# Side-chain swaps at the interface of a nanobody and a plant glutaredoxin

The site on this glutaredoxin domain-containing protein from land plants (Embryophyta) posed a problem of mixed chemistry. Its helices and loops placed methionine, valine, leucine and cysteine among charged side chains and polar backbone groups. A binder had to cover nonpolar surface without stranding polar atoms away from water.

Target sequence: MEDSLGEEQRMAQAMQEIEKLVQENAVVVFSQSRCCMCHVVKRLFCNLGVGPTVHELDERKEGVDMEKALLRLNNTVVLPTVFVGGKLVGGVDAVMAAHVSGNLVPRLKEAGALWL

Starting nanobody (VHH): QLQLVESGGGLVQAGGSLRLSCTASGSTYDMGWFRQGPGKEREFVAYISGPRGNTYYADSVKGRFTISRDNAKNTLYLQMNSLKSEDTAVYYCAAWTSGRRGKDVWGKGTRVTVSS

Computed backbone of the complex, before any changes:
């Protein structure tokens, strides 16, 4: 099915849905149900005492369009794609870099995901 | 097609050491080790990023296992020291290709048995 105008509408709707989802929870992870690297990110947050909100794109009707929208936001999209406090952090490498540099925990606290 | 081949598994006594290898048939980006014990789901063990070489470990193996890689040989390593019976599992190498549509690639696994 070729529909470039319909595709732009679906992209805009996907961007809106992503914006809504990332504002609703302090830590949001877009993933796929059998993604091994998504497990790395989930384990990191759990070890920090944070329960991320996970959206499995392969289980959503809009998943393909949302994946395309995430590609625009995160230049080199490999799921998972992580948002903290409604702001893009990125994929696994970006999250790990923030953690190792000591910048992840302060962002989690600012977002209200981590109390103490 | 990127292919991953693990080696180095075997039978070892508790307290012993093993070094696992995973040779990739081509260029890789992020890589990791996972394992599946008898009757259990596959679980994360260790991760190393492609661009920065950042590492992350499951809590159950921190201080005992070390992930590393040799990019010239396209080979990922897992040094396993102070092995325990709960480390008994099939160990899988996983890699992610770079680019817009990066995909998971898995090896066939190598069996590690730790006897008391």
């Amino acid at each position: 099915m070729e529909d470039s105008l319909g595709e732009e509408q679906r992209m805009a709707q996907a961007m809106q849905e992503i914006e809504k989802l990332v504002q609703e929870n302090a830590v949001v992870v877009f993933s796929q149900s059998r993604c091994c690297m998504c497990h790395v990110v989930k384990r990191l947050f759990c070890n920090l005492g944070v329960g991320p909100t996970v959206h499995e794109l392969d289980e959503r009707k809009e998943g393909v369009d949302m994946e395309k929208a995430l590609l625009r936001l995160n230049n080199t999209v490999v799921l998972p794609t992580v948002f903290v406090g409604g702001k893009l952090v990125g994929g696994v490498d970006a999250v790990m870099a923030a953690h190792v540099s000591g910048n992840l925990v302060p962002r989690l606290k600012e977002a209200g995901a981590l109390w103490l | 097609q990127l292919q991953l081949v693990e080696s180095g598994g075997g039978l070892v006594q508790a307290g012993g050491s093993l070094r696992l290898s995973c040779t990739a048939s081509g260029s890789t980006y992020d890589m990791g080790w996972f394992r599946q014990g008898p009757g259990k789901e596959r679980e994360f063990v260790a991760y190393i990023s492609g661009p920065r070489g950042n590492t992350y470990y499951a809590d159950s193996v921190k201080g005992r296992f070390t992930i590393s890689r040799d990019n010239a040989k396209n080979t990922l390593y897992l040094q396993m020291n102070s092995l325990k019976s709960e480390d008994t599992a099939v160990y899988y190498c996983a890699a992610w290709t770079s680019g817009r549509r990066g995909k998971d690639v898995w090896g066939k696994g190598t069996r590690v048995t730790v006897s008391s």

All structures and effects were computed, and none was confirmed by experiment. Each mutant was made from, and compared with, the best design so far, called the template. Residues were numbered sequentially along each chain, not by an antibody scheme.

## The binding loops and the target helices

For D30N, the predicted direction of binding was downward. The swap removed a negative charge from CDR1, the binder's first binding loop, with little change in shape. Neither the starting design nor the mutant could be placed reliably on the target, so no contact explained the decline.

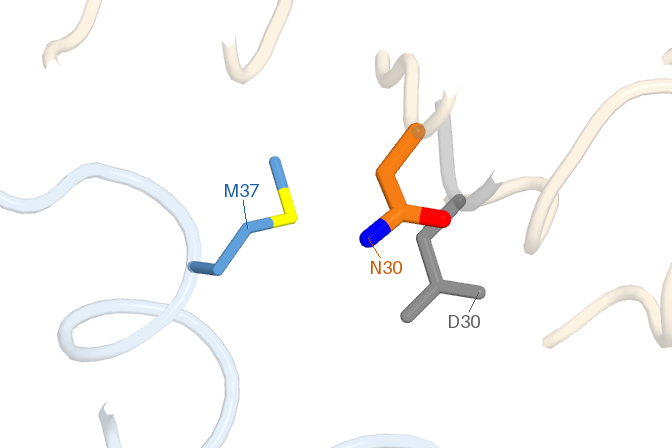
The D30N swap is shown near target Met37, with the old side chain in gray, the new one in orange and the target in blue. Throughout, dashed lines are the polar contacts of just the one model drawn; the description keeps to bonds found in a majority of the models.

In the model, N54Y appeared to leave the binder far better at binding the target. A defined complex emerged, in which Tyr54 of CDR2 lay against target Met96, Ala97 and Val100. An aromatic ring probably covered this nonpolar stretch of helix more effectively than a small amide could. The mutant became the template.

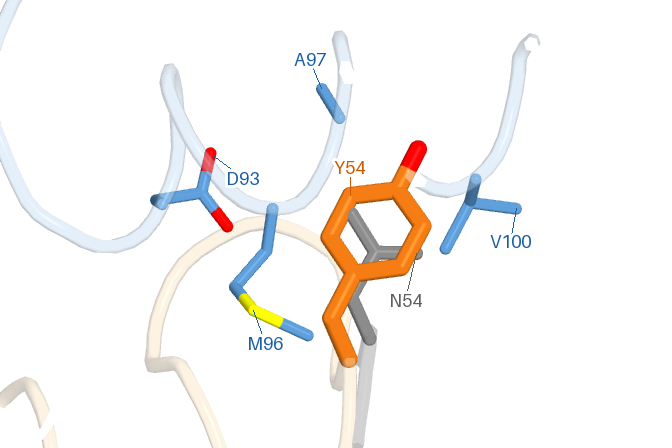
The N54Y swap is shown with target Asp93, Met96, Ala97 and Val100.

When D30Y/R100F/R101N was modeled, the complex was greatly destabilized. In the template, binder Asp30 had rested on target Met37. In CDR3, Arg100 had grazed target Leu71 and the loop from Thr76 to Val78, while Arg101 had formed a salt bridge with target Glu67. The mutant had no dependable placement. Added aromatic bulk or lost charges could have been responsible, but their effects were not separable.

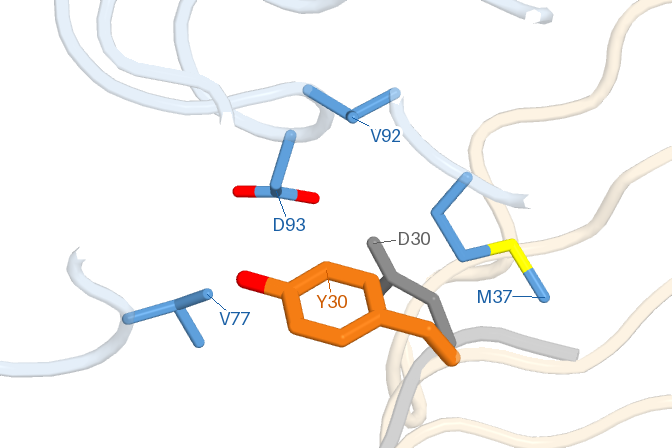
The D30Y swap is laid onto the template's pose beside target Met37, Val77, Val92 and Asp93.

D30N alone, now on the Tyr54 template, was predicted to make binding much weaker. Binder Asp30 had contacted target Met37, and with the amide the complex was no longer well defined. Because the two side chains are similar in size, charge or hydrogen bonding was a likelier cause than crowding, although the methionine contact did not explain it.

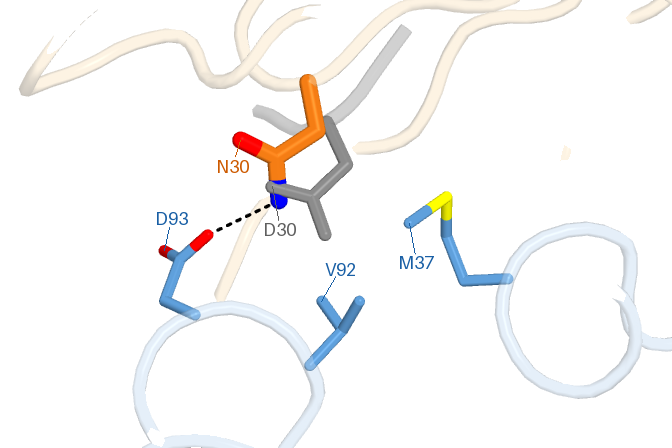
The D30N swap is shown with target Met37, Val92 and Asp93.

With D30N/Y54N/R100Y, predicted binding moved sharply downward, and no reliable arrangement remained. The mutant gave up the ring that covered target Met96, Ala97 and Val100, and it repeated a swap that had been harmful alone. Those changes could have accounted for the loss, leaving the effect of binder Tyr100 unknown.

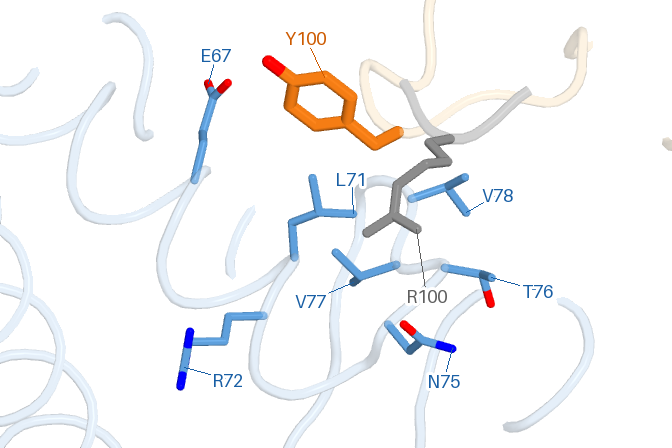
The R100Y swap is shown with target Glu67, Leu71 and the loop from Asn75 to Val78.

As modeled, Y29V/M31F/P51R left the binder worse at binding the target. Binder Tyr29 had contacted target Val77 and binder Pro51 had contacted target Asp93, but neither replacement found a lasting partner, even though arginine could in principle pair with aspartate. Binder Phe31, like the methionine before it, only brushed target Met37. Elsewhere, binder Arg52 lost a backbone hydrogen bond to target Asp93, and binder Tyr56 left target Val40. A new contact between binder Tyr47 and target Met96 apparently did not compensate.

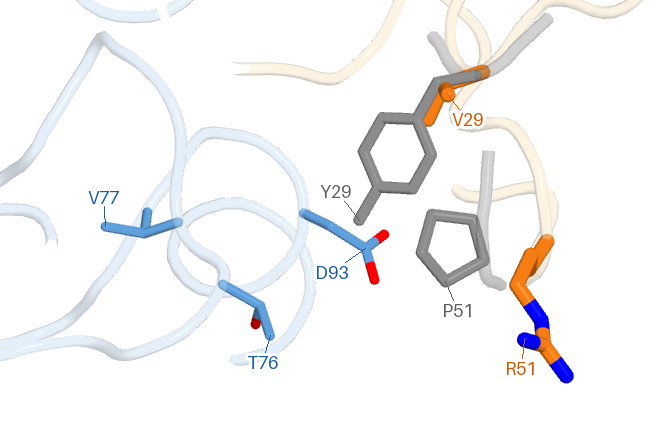
The Y29V and P51R swaps are shown with target Thr76, Val77 and Asp93.

## CDR3, the CDR2 flank and the surface around target Met37

Modeling D104S greatly destabilized the complex. Asp104, near the end of the binder's CDR3, had lain against target Cys35 and Cys36 and hydrogen-bonded to the Cys36 backbone. With serine, the binder's position became uncertain. A carboxylate is well suited to the backbone amides at the start of a helix, and this template may have depended on that interaction.

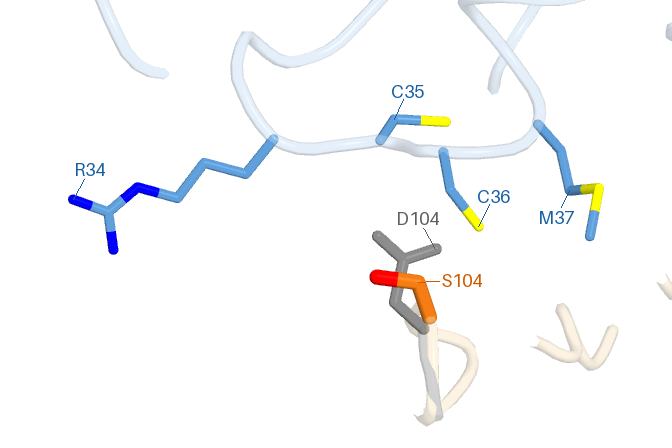
The D104S swap is laid onto the template's pose beside target Arg34, Cys35, Cys36 and Met37.

On the prediction for M31G/S49M/Y56H, binding became much weaker, and the binder had no settled position. Binder Met31 had made only marginal contact with target Met37, but binder Ser49 had hydrogen-bonded to target Asp93. Tyr56, flanking CDR2, had covered target Val40, Leu44 and Met96 while hydrogen-bonding to target Asn47. Methionine lacks serine's hydroxyl and histidine lacks tyrosine's reach, while glycine may have loosened CDR1. No single swap could be blamed.

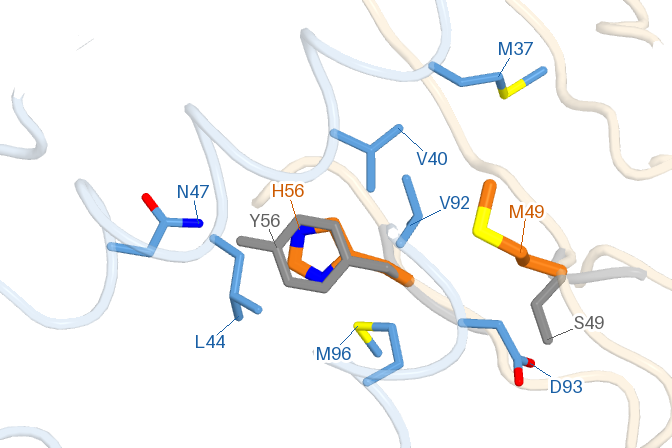
The Y56H and S49M swaps are laid onto the template's pose near target Val40, Leu44, Asn47, Asp93 and Met96.

For D30N/P51S/W96Q, the predicted direction of binding was upward. Binder Asn30 kept the contact with target Met37 and added target Val92, whereas binder Ser51 only skimmed target Asp93. In CDR3, Gln96 gave up tryptophan's contact with target Cys35, stayed on target Met37 and hydrogen-bonded to the backbone of target Leu79.

The wider interface also shifted. Binder Tyr29 replaced Ser49 as a hydrogen-bond partner of target Asp93, binder Phe34 replaced Phe44 against target His39, and binder Tyr47 reached target Met96. This rearrangement may explain why D30N was now accommodated, although the gain could not be assigned to any one swap. All three were carried into the new template.

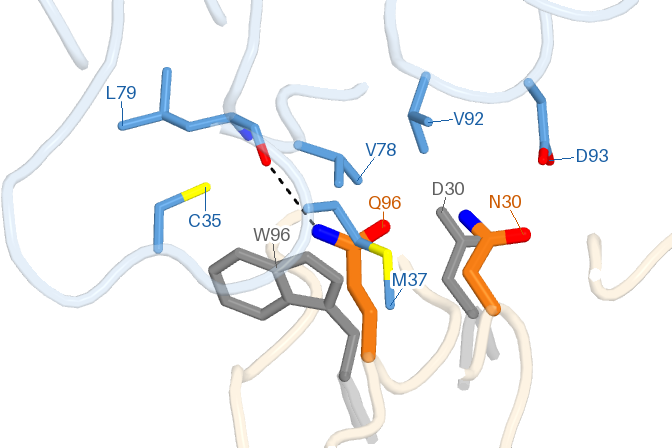
The W96Q and D30N swaps are shown with target Cys35, Met37, Leu79, Val92 and Asp93.

In the model, A95E/Q96M/G99I appeared to leave the binder far worse at binding the target, with no trustworthy placement. Binder Ala95 had lightly touched target Cys36 and Met37, and binder Gly99 had grazed target Thr76 and Val78. Together the swaps added a charge, removed the amide bonded to target Leu79 and replaced a flexible glycine, any of which could have disturbed CDR3.

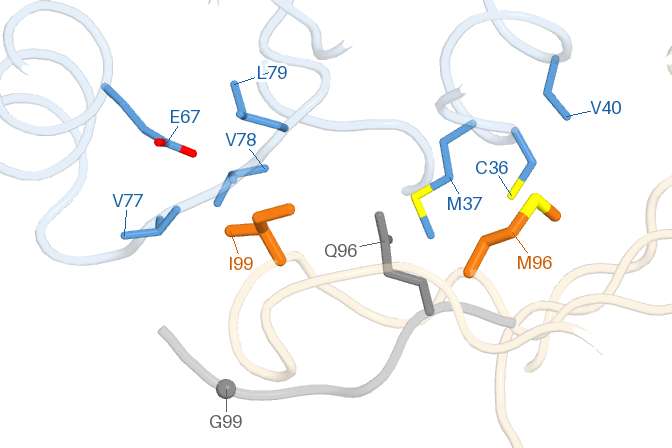
The Q96M and G99I swaps are shown with target Cys36, Met37, Val77, Val78 and Leu79.

When Y56N was modeled, the complex was strongly destabilized and lost its defined geometry. In this template, binder Tyr56 had rested on target Leu44 and Met96 and hydrogen-bonded to target Asn47. Asparagine can also form hydrogen bonds, but it was probably too short and too polar to bridge these helical residues.

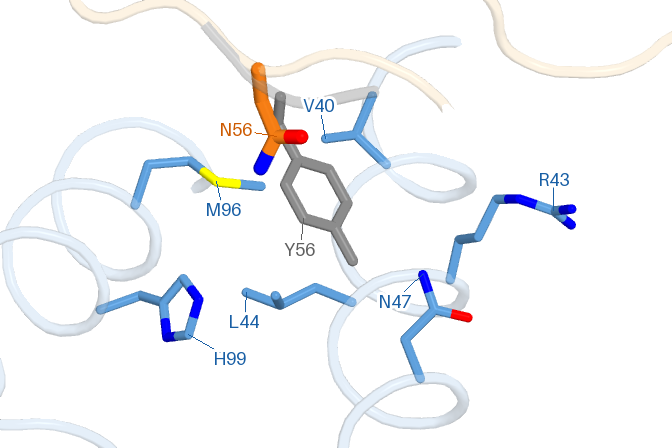
The Y56N swap is shown with target Val40, Leu44, Asn47 and Met96.

A95M was predicted to make binding essentially no different. Like alanine, methionine at this CDR3 position made only glancing contact with target Cys36 and Met37. The extra length apparently found no useful surface, and the template kept Ala95.

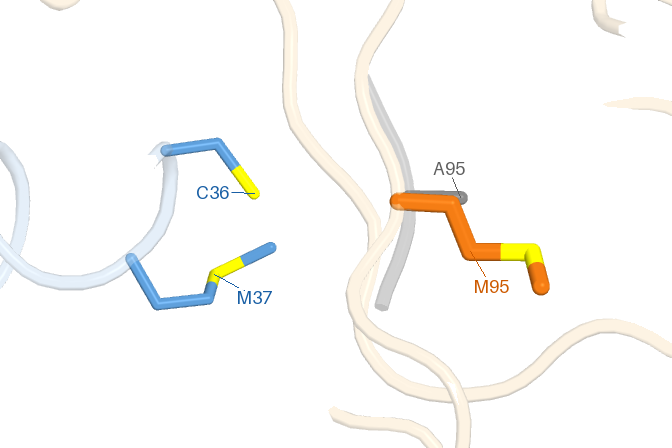
The A95M swap is shown with target Cys36 and Met37.

## The target's cysteine pair and neighboring loop

With D104S, now on the template carrying D30N/P51S/W96Q, predicted binding moved upward. Here binder Asp104 had still touched target Cys35 and Cys36 but no longer bonded to the Cys36 backbone. Serine kept both contacts and restored that hydrogen bond. Binder Tyr29 gained contact with target Val77, and binder Arg100 exchanged a backbone hydrogen bond with target Val77 for bonds to the backbones of target Leu71 and Asn74.

The same swap had earlier displaced a hydrogen-bonded aspartate, whereas here it supplied a missing bond, which plausibly explained the opposite outcomes. This mutant became the template.

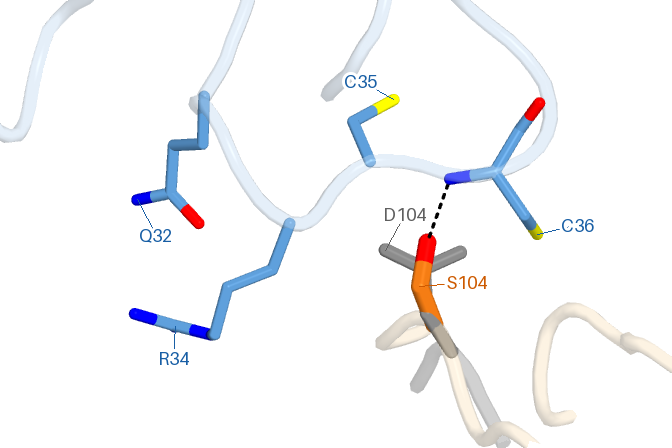
The D104S swap is shown with target Gln32, Arg34, Cys35 and Cys36.

As modeled, S104Y left the binder far worse at binding the target. Binder Ser104 had fitted against target Cys35 and Cys36, while the mutant could not be positioned with confidence. Tyrosine retained a hydroxyl, but its ring probably crowded the cysteines and held that group too far out for the backbone bond.

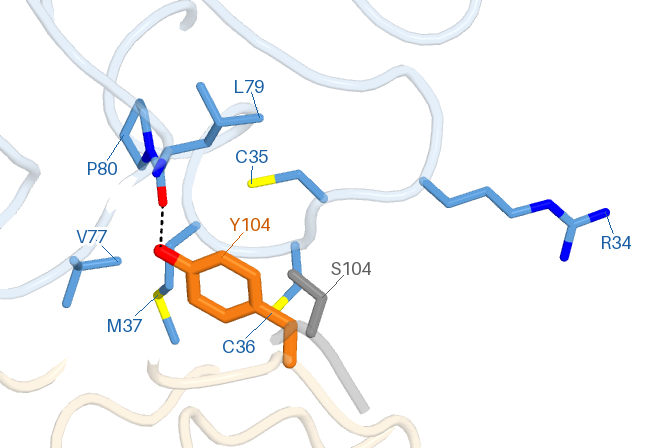
The S104Y swap is shown with target Arg34, Cys35, Cys36, Met37 and Leu79.

When R101D was modeled, the stability of the complex was about unchanged. Binder Arg101 had leaned on target Leu71, and aspartate made no persistent contact. Binder Tyr54 gained target Met96 as binder Tyr29 lost target Val77. The earlier salt bridge to target Glu67 was already absent from this template, which may explain why charge reversal was tolerated. Arg101 was retained.

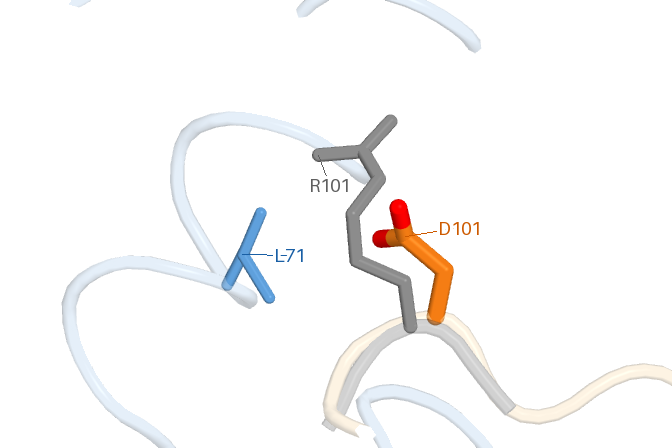
The R101D swap is shown with target Leu71.

On the prediction for S104I, binding became much weaker, and no clear binding geometry survived. Isoleucine could not reproduce serine's side-chain hydrogen bonding at target Cys36, and it added branched bulk. Together with the tyrosine mutant, this suggested a tight space suited to a small polar group.

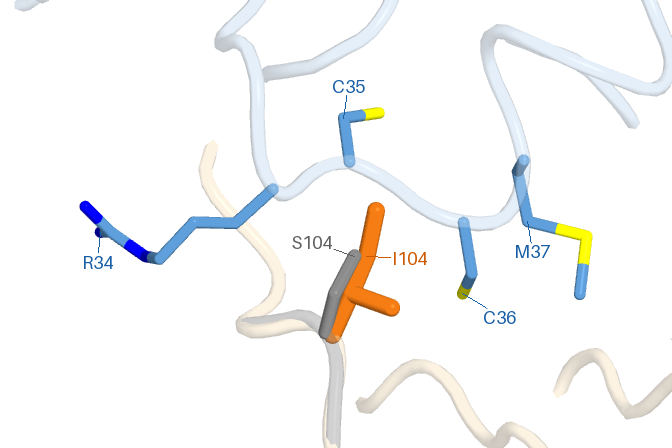
The S104I swap is laid onto the template's pose beside target Arg34, Cys35, Cys36 and Met37.

## The start of CDR3 against target Cys36 and Met37

For Q96E, predicted binding showed no clear movement in either direction. Binder Glu96 kept glutamine's contacts with target Met37 and Val77 but lost the hydrogen bond to the target Leu79 backbone. Binder Tyr54 and Arg100 gained target Met96 and Thr76, respectively, while binder Tyr29 lost target Val77. The hydrogen bond therefore seemed dispensable, or its loss was offset. The template kept Gln96.

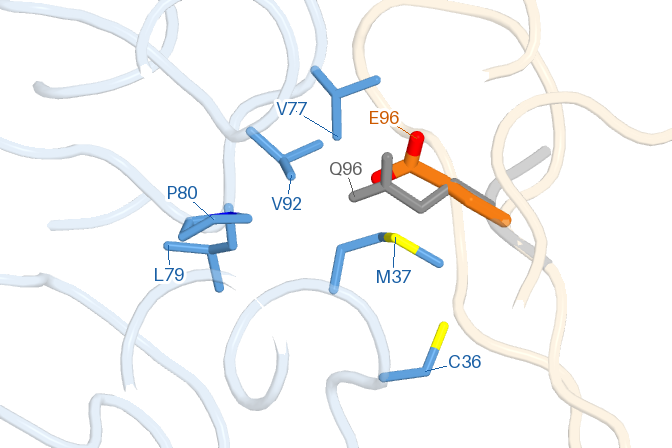
The Q96E swap is shown with target Met37, Val77 and Leu79.

In the model, Q96M appeared to leave the binder far worse at binding the target. The new methionine lay against target Cys36 and Met37, losing both the target Val77 contact and the bond to target Leu79, although binder Tyr54 gained target Met96. Since glutamate had lost the same bond without penalty, that loss alone was an unlikely explanation. A polar tip, contact with target Val77, or both probably mattered more.

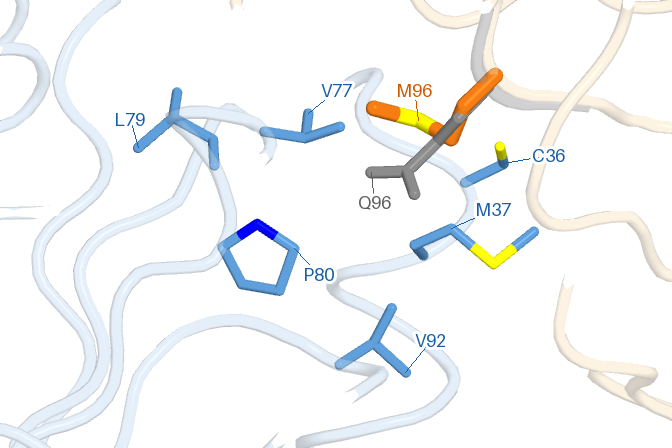
The Q96M swap is shown with target Cys36, Met37, Val77 and Leu79.

When A94I was modeled, the complex was destabilized. Binder Ala94 had contacted target Cys36, and isoleucine reached target Met37 as well. However, binder Phe34 lost its contact with target Cys36, and binder Trp106 lost its hydrogen bond to the backbone of target Arg34. The larger side chain seemed to gain surface at its neighbors' expense, and it was not kept.

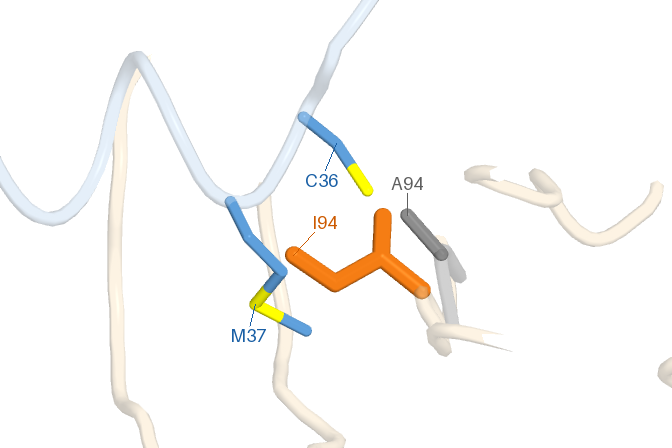
The A94I swap is shown with target Cys36 and Met37.

## The whole interface

The best design carried D30N/P51S/N54Y/W96Q/D104S. It was predicted to bind far better than the starting nanobody, with moderate confidence in the modeled interface.

Final sequence: QLQLVESGGGLVQAGGSLRLSCTASGSTYNMGWFRQGPGKEREFVAYISGSRGYTYYADSVKGRFTISRDNAKNTLYLQMNSLKSEDTAVYYCAAQTSGRRGKSVWGKGTRVTVSS

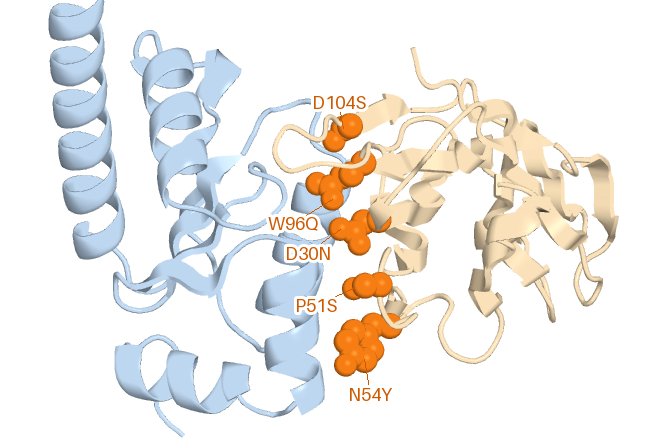
The whole final complex is shown with the target in pale blue, the binder in pale orange and the side chains that differ from the start as orange spheres.

The predictions favored aromatic side chains on the target's helices: binder Tyr54 on target Ala97 and Val100, and binder Tyr56 on target Leu44 and Met96 with a hydrogen bond to target Asn47. Binder Phe34, Phe44 and Tyr47 extended this cover, and binder Tyr29 linked target Val77 and Asp93, although none of these four was tested alone.

Near the target's cysteines and Met37, the predictions favored compact or polar binder residues: alanine at 94, glutamine or glutamate at 96, and a small side chain at 104 able to bond to the target Cys36 backbone. Binder Arg100 and Trp106 supplied further hydrogen bonds to the target backbone, while positions 95 and 101 each tolerated the one swap tested alone.

The predictions disfavored asparagine at binder positions 54 and 56, bulk at 94 and 104, and methionine at 96. Asn30 was accommodated only when it arrived with Ser51 and Gln96, and Ser104 was favored only after that rearrangement, so both preferences depended on the surrounding interface.